Researcher: A histidine sits on a strand of our target, between a tyrosine and a second histidine. The target is a bacterial integron gene cassette protein: MITKIKAPVSVISVYDHKKRVFRPSAVIWEGRRYKIVKLGYHHAFRTGKTFFHVFSAASETVYFKLVLNTDNLSWEVEEISDGQAD

The starting binder is an antibody Fv: VH: QVQLQESGPGLVKPSETLSLTCTVSGGSISTDNVLWGWIRQPPGKGLEWIGSILSEGFTNYNPSLKSRVTISVDTSKNQFSLKMNSMTAADTAVYYCARTLGDDGLGYVDLSEVSFAYWGQGTLVTVSS VL: QSALTQPPSVSGAPGQRVAISCTGSSANSELSEIFHWYQQLPRTAPKLLIYGNDERHSGVPDRFSGSQSGTSASLVITGLQPEDEADYFCQSLEGRIEALVFGTGTKVTVL

Folding the sequences together gives this model.
């Protein structure tokens, strides 16, 4: 089931200097830590002058669509899926 | 060199489900950081992206089609597939499977950089009663 | 979502220069500034021609070049050849809705 929301979320991110890539590595949601085991898509878009980065990311149990606001470096979650059909 | 080949029925009745398969040869469906996509073209008209999948199962669908489209991967057969429900005459088109160019090892796919470098020959699907 | 706007056709004599525009509109949800181009010969699959705005795909002659400005892009063919007679499509990303979008297509005729 995919739930579309727009909520603040804590994200542990990493910059891998050897690959020159920035990515989320864990998500803290509703008091639980979810290690990101797979990344899917990334893209960026602009609303007004604010630039956003979107990552699709999966833990072993939960899928997240994460959005980074580059103006203030804050994260929101837009979609959560628990992998179960609704 | 990677080669793609569509297979499936050329005729589908209205309201039925289209099922197409793309067989990949000369390369692996499990290639890191490439998208496997479906694109269609109505006769005499332009191209429309239907959706794409990474071999790990991440999907991305055209919002106008999302409610009736499913793309899946079968890594054991080196194939990916398209199912499209509730077909109408407006869905008559040549259906192409394709693979993207980029596989630079970033661990994810940047959607703005997605371009399709490998295409199947296409298969005409006609929706007719 | 809307297809990107391209002229329906352009023409030129052999050796001449033609340009094909590709333009987004307000109907395109947060269009990316990165454009790709495809050539489609009659009754064949599209072929990737230009990617990342200006990078030629393997085997594409240097008479093909691409450029962009904002949410518009241009494909230029110099030294037009008879084999360049084809349909040409641009493609980009509507970032907010995460949708790949193609242009309406341009038929190039060599006179």
């Amino acid at each position: 089931m995919i739930t579309k929301i727009k909520a603040p979320v804590s994200v542990i991110s990493v910059y891998d200097h050897k690959k020159r890539v920035f990515r989320p590595s864990a998500v803290i949601w509703e008091g639980r830590r979810y290690k990101i085991v797979k990344l899917g898509y990334h893209h960026a878009f602009r609303t007004g002058k604010t630039f956003f980065h979107v990552f699709s990311a999966a833990s072993e149990t939960v899928y997240f669509k994460l959005v980074l606001n580059t103006d203030n470096l804050s994260w929101e979650v837009e979609e959560i899926s628990d992998g179960q059909a609704d | 060199q990677v080669q793609l080949q569509e297979s499936g029925p050329g005729l589908v009745k209205p309201s039925e489900t289209l099922s197409l398969t793309c067989t990949v040869s000369g390369g692996s469906i499990s290639t890191d950081n490439v998208l496997w996509g479906w694109i269609r073209q109505p006769p005499g008209k332009g191209l429309e992206w239907i959706g794409s999948i990474l071999s790990e199962g991440f999907t991305n669908y055209n919002p106008s089609l999302k409610s009736r489209v499913t793309i899946s991967v079968d890594t054991s057969k080196n194939q990916f597939s398209l199912k499209m429900n509730s077909m109408t005459a407006a869905d008559t088109a040549v259906y192409y499977c394709a693979r993207t160019l980029g596989d630079d090892g970033l661990g994810y796919v940047d959607l703005s950089e997605v371009s399709f470098a490998y295409w199947g020959q296409g298969t005409l699907v006609t929706v007719s009663s | 979502q809307s297809a990107l706007t391209q002229p329906p056709s352009v023409s030129g004599a052999p050796g001449q220069r033609v340009a094909i525009s590709c333009t987004g509109s307000s109907a395109n949800s947060e269009l990316s500034e990165i454009f790709h181009w495809y050539q489609q010969l009659p009754r064949t699959a599209p072929k990737l021609l230009i990617y990342g705005n200006d990078e030629r795909h393997s085997g594409v002659p240097d008479r093909f070049s691409g450029s962009q400005s904002g949410t518009s892009a241009s494909l230029v063919i110099t030294g037009l050849q008879p084999e360049d007679e084809a349909d040409y499509f641009c493609q980009s990303l509507e970032g907010r809705i995460e949708a790949l979008v193609f242009g309406t297509g341009t038929k190039v005729t060599v006179l």

How does it meet that histidine?

Modeller: All structures and binding outcomes here are computed, not measured. I number sequentially along the target, the heavy chain (HC) and the light chain (LC). The histidine is target H42. In CDR-H3, HC V109 and L111 form backbone hydrogen bonds with it, and V109 also bonds to target G40. CDR-H2 lies around target K38, while CDR-L3 reaches target H43, F45 and K65.

Researcher: The first design is LC S29I+E30G, in CDR-L1. S29 has no steady contact, and E30 rests against target F45. Is the binder predicted to attach better?

Modeller: No, about as before, so the start remains the current lead. I29 makes no lasting contact, and G30 only grazes target F45 and R46. The glutamate's packing seems dispensable.

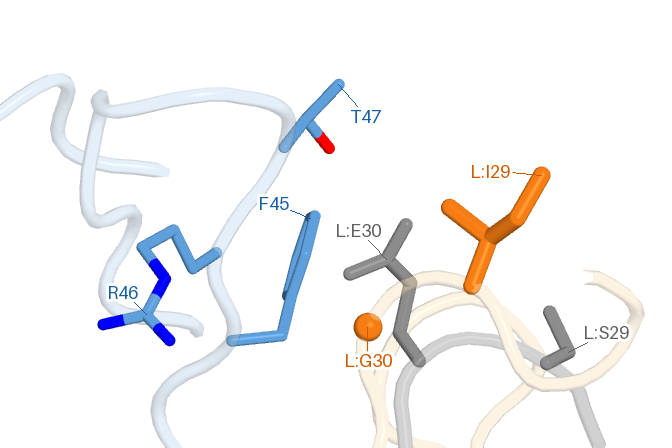
LC S29I+E30G near target F45, R46 and T47, with old side chains gray, new ones orange and target residues blue. Here and below, any dashes link polar atoms that lie close in one sampled model; only those that persist from model to model count as bonds in the text.

Researcher: In HC D110N + LC E98F, D110 of CDR-H3 brushes target H42 and H43, while E98 of CDR-L3 lies against H43 and forms a salt bridge with target K65. Does this bring stronger predicted binding?

Modeller: No, it weakens, and no reliable pose emerges. Phenylalanine cannot form that salt bridge, a plausible cost, though both mutations remove a negative charge.

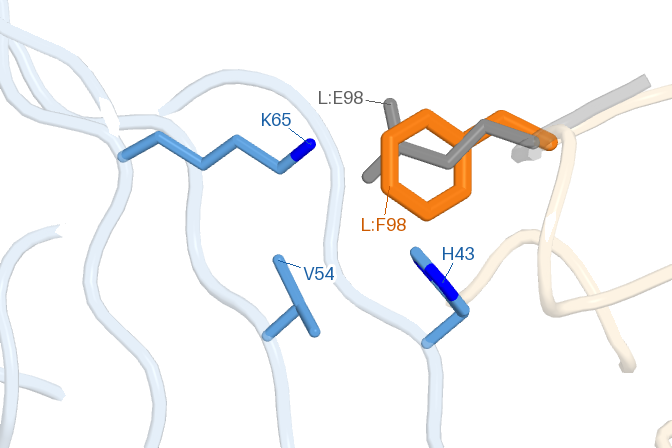
LC E98F with target H43, V54 and K65.

Researcher: LC E30D+G95L shortens the glutamate touching target F45 and replaces a CDR-L3 glycine whose backbone hydrogen-bonds to target H43. Is predicted binding impaired?

Modeller: Yes, and the pose is uncertain. Since removing the E30 side chain was tolerated, I suspect leucine fits poorly at LC 95, but neither mutation is isolated.

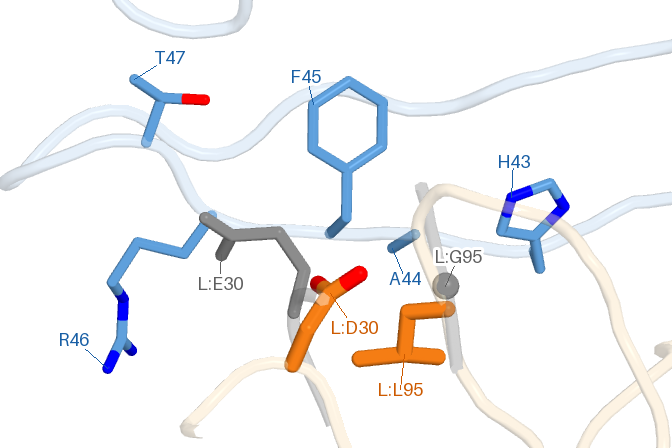
LC E30D+G95L with target H43, A44, F45, R46 and T47.

Researcher: Take HC I53L + LC L93N. I53 in CDR-H2 has no stable contact, and L93 in CDR-L3 leans on target H43. Is the modelled binding better?

Modeller: No, worse, with no dependable pose. Polar asparagine may cover the histidine ring less well than leucine, although I53L could also disturb its own loop.

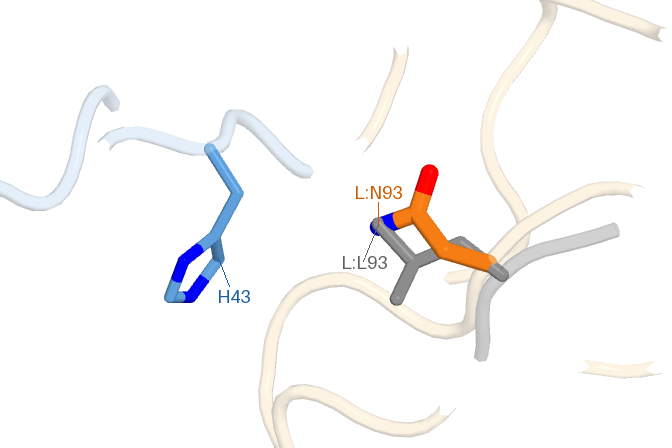
LC L93N beside target H43.

Researcher: HC E56T + LC R96G changes two charged residues. E56 in CDR-H2 packs and forms a salt bridge with target K38. R96 in CDR-L3 touches target F45 and hydrogen-bonds to T47. What is the computed verdict?

Modeller: Detrimental, and the binder's placement is unclear. Glycine cannot replace arginine's reach and threonine carries no charge, but I cannot tell which change matters.

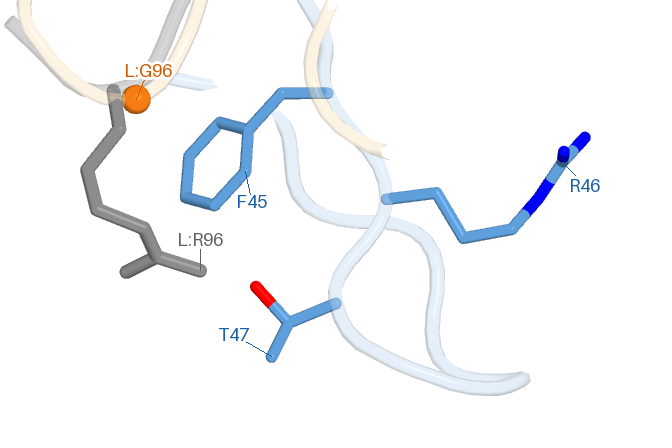
LC R96G with target F45, R46 and T47.

Researcher: With HC Y108V + LC G95I, we replace a CDR-H3 tyrosine nestled against target V21, L39, H42 and F55, plus the glycine bonded to target H43. Should the binder attach better?

Modeller: No, it is predicted to attach less well, without a trustworthy pose. Valine probably cannot span the tyrosine's largely hydrophobic patch, and branched isoleucine may strain CDR-L3.

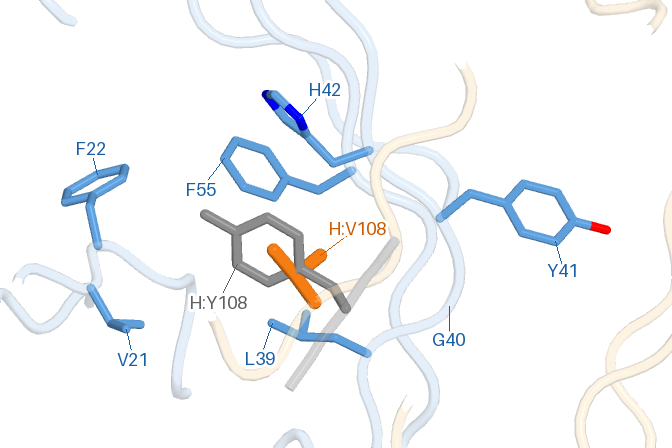
HC Y108V with target V21, L39, H42 and F55.

Researcher: HC E56K + LC E98D alters the salt-bridge partners of target K38 and K65. Does stronger binding result in the model?

Modeller: No, predicted binding weakens and the pose is unresolved. The new lysine may repel target K38, and aspartate may fall short of K65 despite keeping the charge.

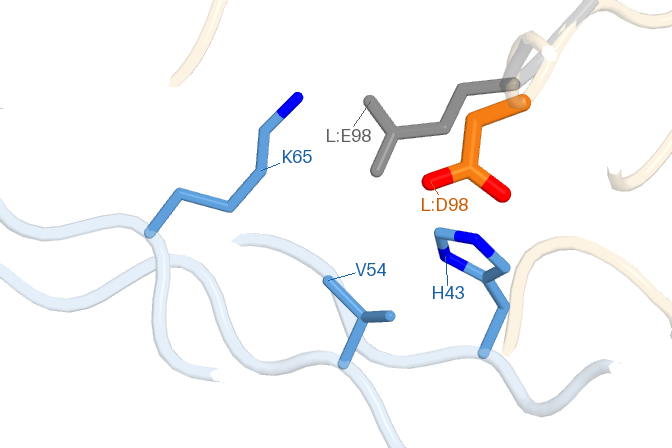
LC E98D, laid onto the earlier design's pose, with target H43, V54 and K65.

Researcher: In HC N60F + LC G95N, N60 of CDR-H2 has no regular contact, and G95 has its backbone bond to target H43. Is modelled binding impaired?

Modeller: No, it is preserved, and the current lead stays. F60 meets target Y41, while N95 hydrogen-bonds to target H43 and the A44 backbone and touches F45. HC F58, however, loses target K38, L39 and A58, so gains and losses may cancel. Asparagine often adopts glycine-like backbone angles, which could explain its fitting where leucine and isoleucine seem not to.

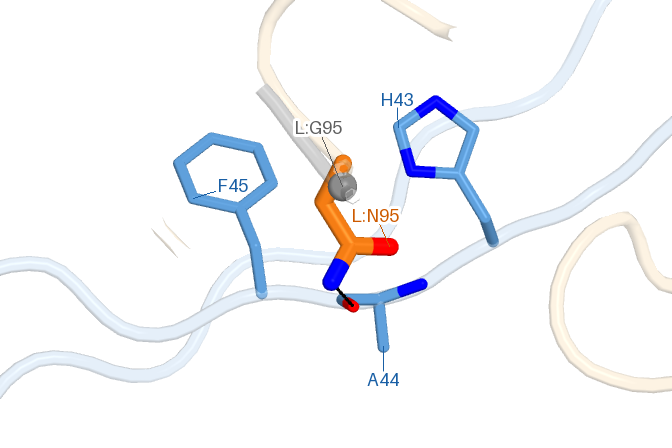
LC G95N with target H43, A44 and F45.

Researcher: HC D110E + LC H57P lengthens the aspartate skimming target H42 and H43, and changes a CDR-L2 histidine with no steady contact. Is predicted binding better?

Modeller: Yes, far better, and this becomes the current lead. E110 hydrogen-bonds to target H42 and packs against it, so one extra methylene apparently brings the carboxylate within reach. P57 makes no steady contact but could help indirectly. Elsewhere, hydrogen bonds to target K38 and T47 appear, while LC E33 loses its salt bridge with target R46.

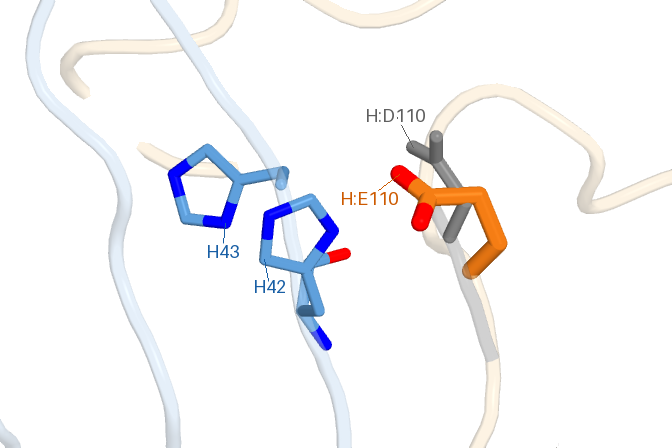
HC D110E with target H42 and H43.

Researcher: On that lead comes HC G107P + LC L93F. G107 in CDR-H3 just reaches target K38 and L39, and L93 rests on target H43. Your predicted verdict?

Modeller: Beneficial, so both are carried forward. P107 packs against target V21, R23 and L39, and F93 keeps the H43 contact, though the recent bonds to K38 and T47 disappear. Proline plausibly adds nonpolar surface and stiffens the loop, while phenylalanine offers the histidine a broad face. Their shares are unknown.

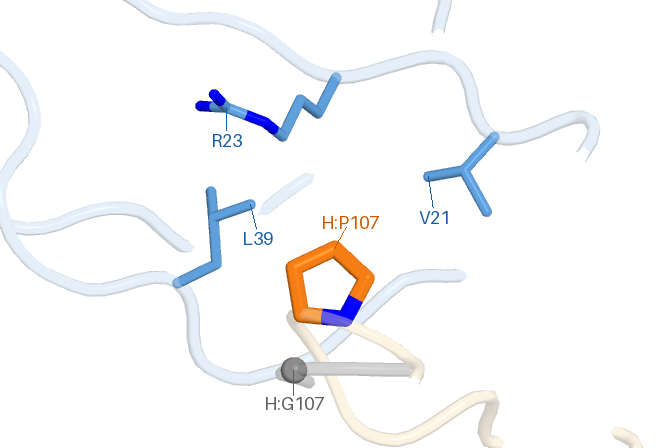
HC G107P with target V21, R23 and L39.

Researcher: Consider HC L54P+L111F. L54 in CDR-H2 covers target G40 and Y41. L111 touches target Y41 and H43, besides its backbone bonds with H42. Is the binder expected to attach better?

Modeller: No, far less well, and the pose shifts. P54 keeps its neighbours, but F111 loses target Y41, and HC F58 leaves target K38, L39 and G40. A rigid proline or a bulkier ring may unseat the loops.

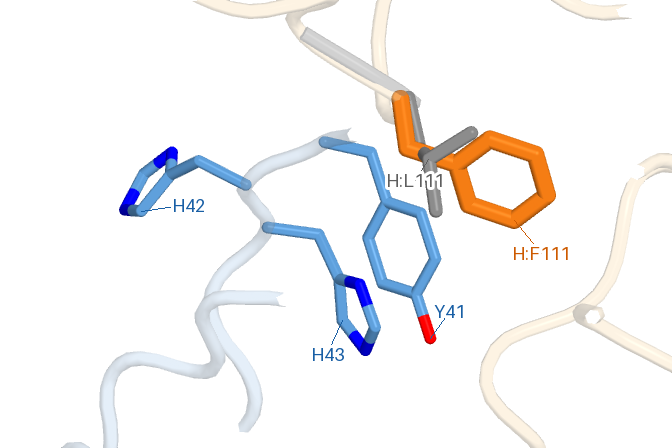
HC L111F with target Y41, H42 and H43.

Researcher: HC L54I+Y108N changes that same L54 and the tyrosine now touching target L39, H42 and F55. Does it strengthen predicted binding?

Modeller: No, it weakens greatly. I54 still meets target G40 and Y41, but N108 touches only Y41, and HC F58 loses target K38 and L39. Losing the aromatic ring is the likelier cause, although isoleucine may contribute.

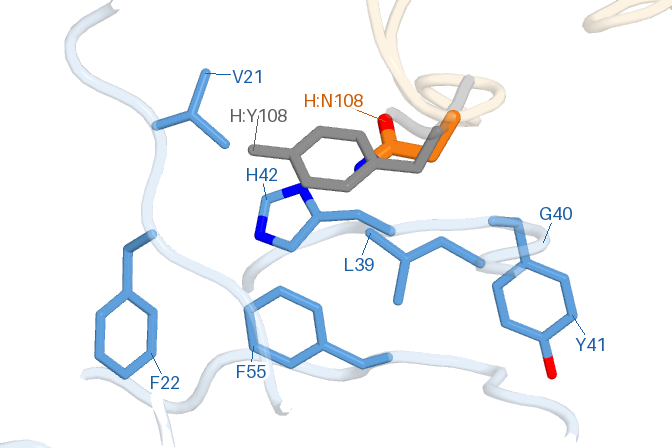
HC Y108N with target L39, Y41, H42 and F55.

Researcher: HC E56P + LC L31A replaces the glutamate paired with target K38 and a CDR-L1 leucine without lasting contact. Is computed binding impaired?

Modeller: Not at all, it is enhanced, making this the current lead. The backbone of P56 hydrogen-bonds to target Y63, while A31 has no steady contact. The K38 salt bridge is evidently dispensable here. Proline may shape CDR-H2 in a way threonine and lysine do not, but all three came with other mutations.

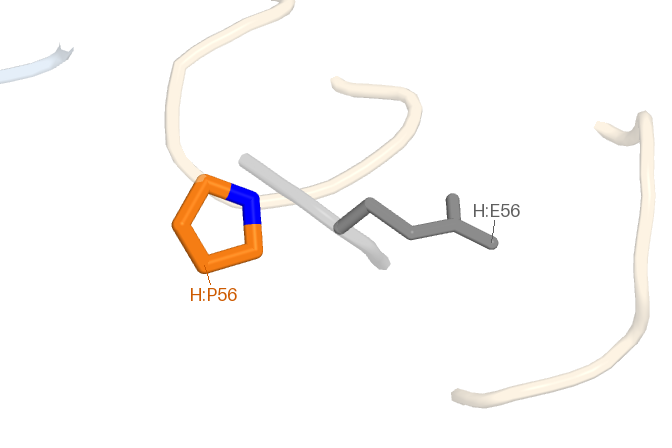
HC E56P, with the old binder laid onto the new pose and no target residue close enough to draw.

Researcher: For HC S55G + LC F93P, S55 in CDR-H2 grazes target K38, and F93 lies on target H43. Does the binder bind better in the prediction?

Modeller: No, far worse. Neither new residue holds a contact, LC G95 loses its bond to target H43, and HC Y108 and L111 leave target Y41. Proline probably uncovers H43 and distorts CDR-L3, while glycine may loosen CDR-H2.

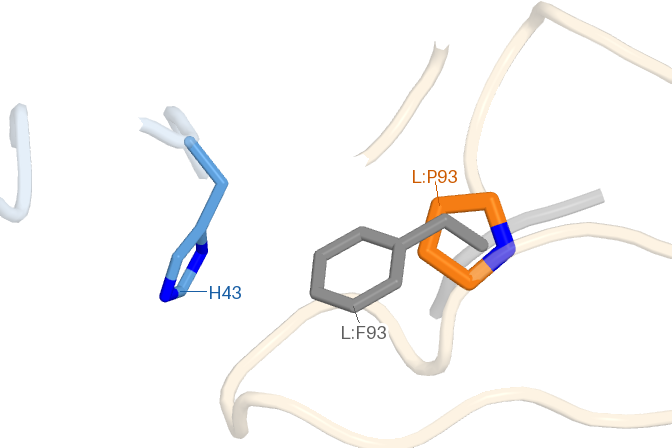
LC F93P beside target H43.

Researcher: HC L35I+L111F changes two leucines touching target Y41, one in CDR-H1 and the CDR-H3 one that also meets H42 and H43. What verdict does the model give?

Modeller: Detrimental. Both still touch target Y41, and F111 keeps its backbone bonding, but it loses H43, as does LC G95. Both designs containing L111F fall back, suggesting that leucine better fits between Y41 and H43.

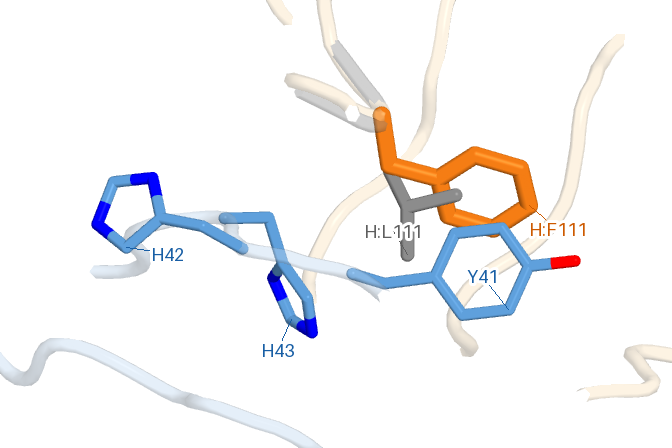
HC L111F with target Y41, H42 and H43.

Researcher: In HC Y108N+V109L, Y108 currently contacts target L39, Y41 and H42, and V109 pairs its backbone with target G40 and H42. Is the predicted attachment better?

Modeller: No, far worse. N108 retains target L39 and H42, while L109 keeps the backbone bonds and picks up Y41. Those contacts hardly explain the drop, but every design removing Y108 fares worse, which points to its ring.

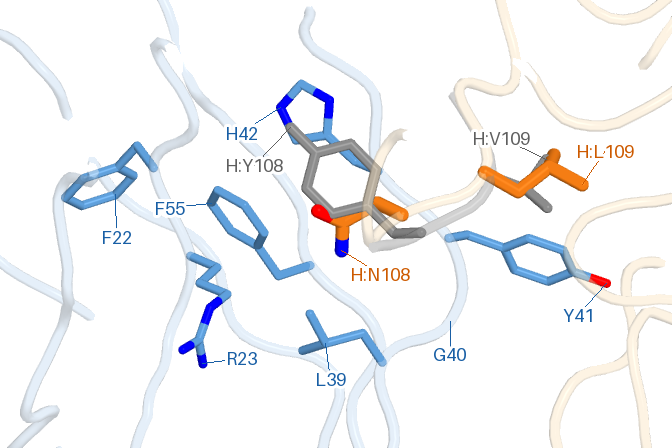
HC Y108N+V109L with target L39, G40, Y41 and H42.

Researcher: Which design is best overall?

Modeller: The one carrying HC E56P+G107P+D110E and LC L31A+H57P+L93F. It has a confidently modelled interface and is predicted to bind far better than the start: VH: QVQLQESGPGLVKPSETLSLTCTVSGGSISTDNVLWGWIRQPPGKGLEWIGSILSPGFTNYNPSLKSRVTISVDTSKNQFSLKMNSMTAADTAVYYCARTLGDDGLPYVELSEVSFAYWGQGTLVTVSS VL: QSALTQPPSVSGAPGQRVAISCTGSSANSEASEIFHWYQQLPRTAPKLLIYGNDERPSGVPDRFSGSQSGTSASLVITGLQPEDEADYFCQSFEGRIEALVFGTGTKVTVL

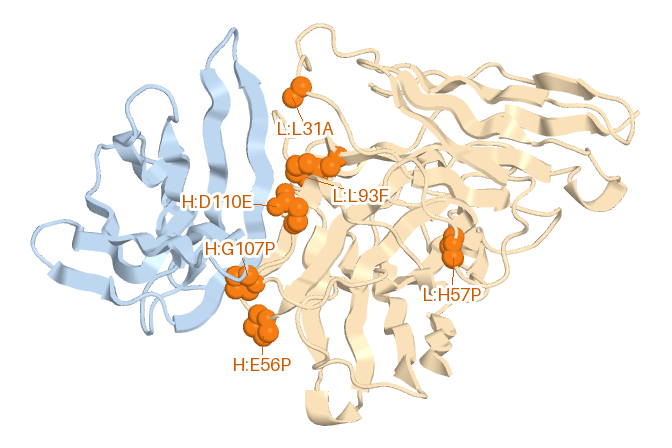
The final complex, with the target pale blue, the binder pale orange and side chains that differ from the start as orange spheres.

Researcher: What does this target want from a binder?

Modeller: The predictions favor backbone pairing of HC V109 and L111 with the target's G40–H42 strand, surrounded by well-fitted packing. HC L35, L54 and L111 flank target Y41, and HC F58 spreads across G40, Y41, A58 and Y63. They favor an aromatic at HC 108, a glutamate at HC 110 to reach target H42, and prolines at HC 107 against target V21 and L39 and at HC 56 near Y63. Target H43 suits a large hydrophobic side chain at LC 93 and glycine, or perhaps asparagine, at LC 95, with LC E98 reaching target K65.

The predictions disfavor shrinking HC Y108, enlarging HC L111, putting asparagine or proline at LC 93, placing branched hydrophobic residues at LC 95, and replacing LC E98. Because the mutations come in pairs, each single-position preference remains an inference.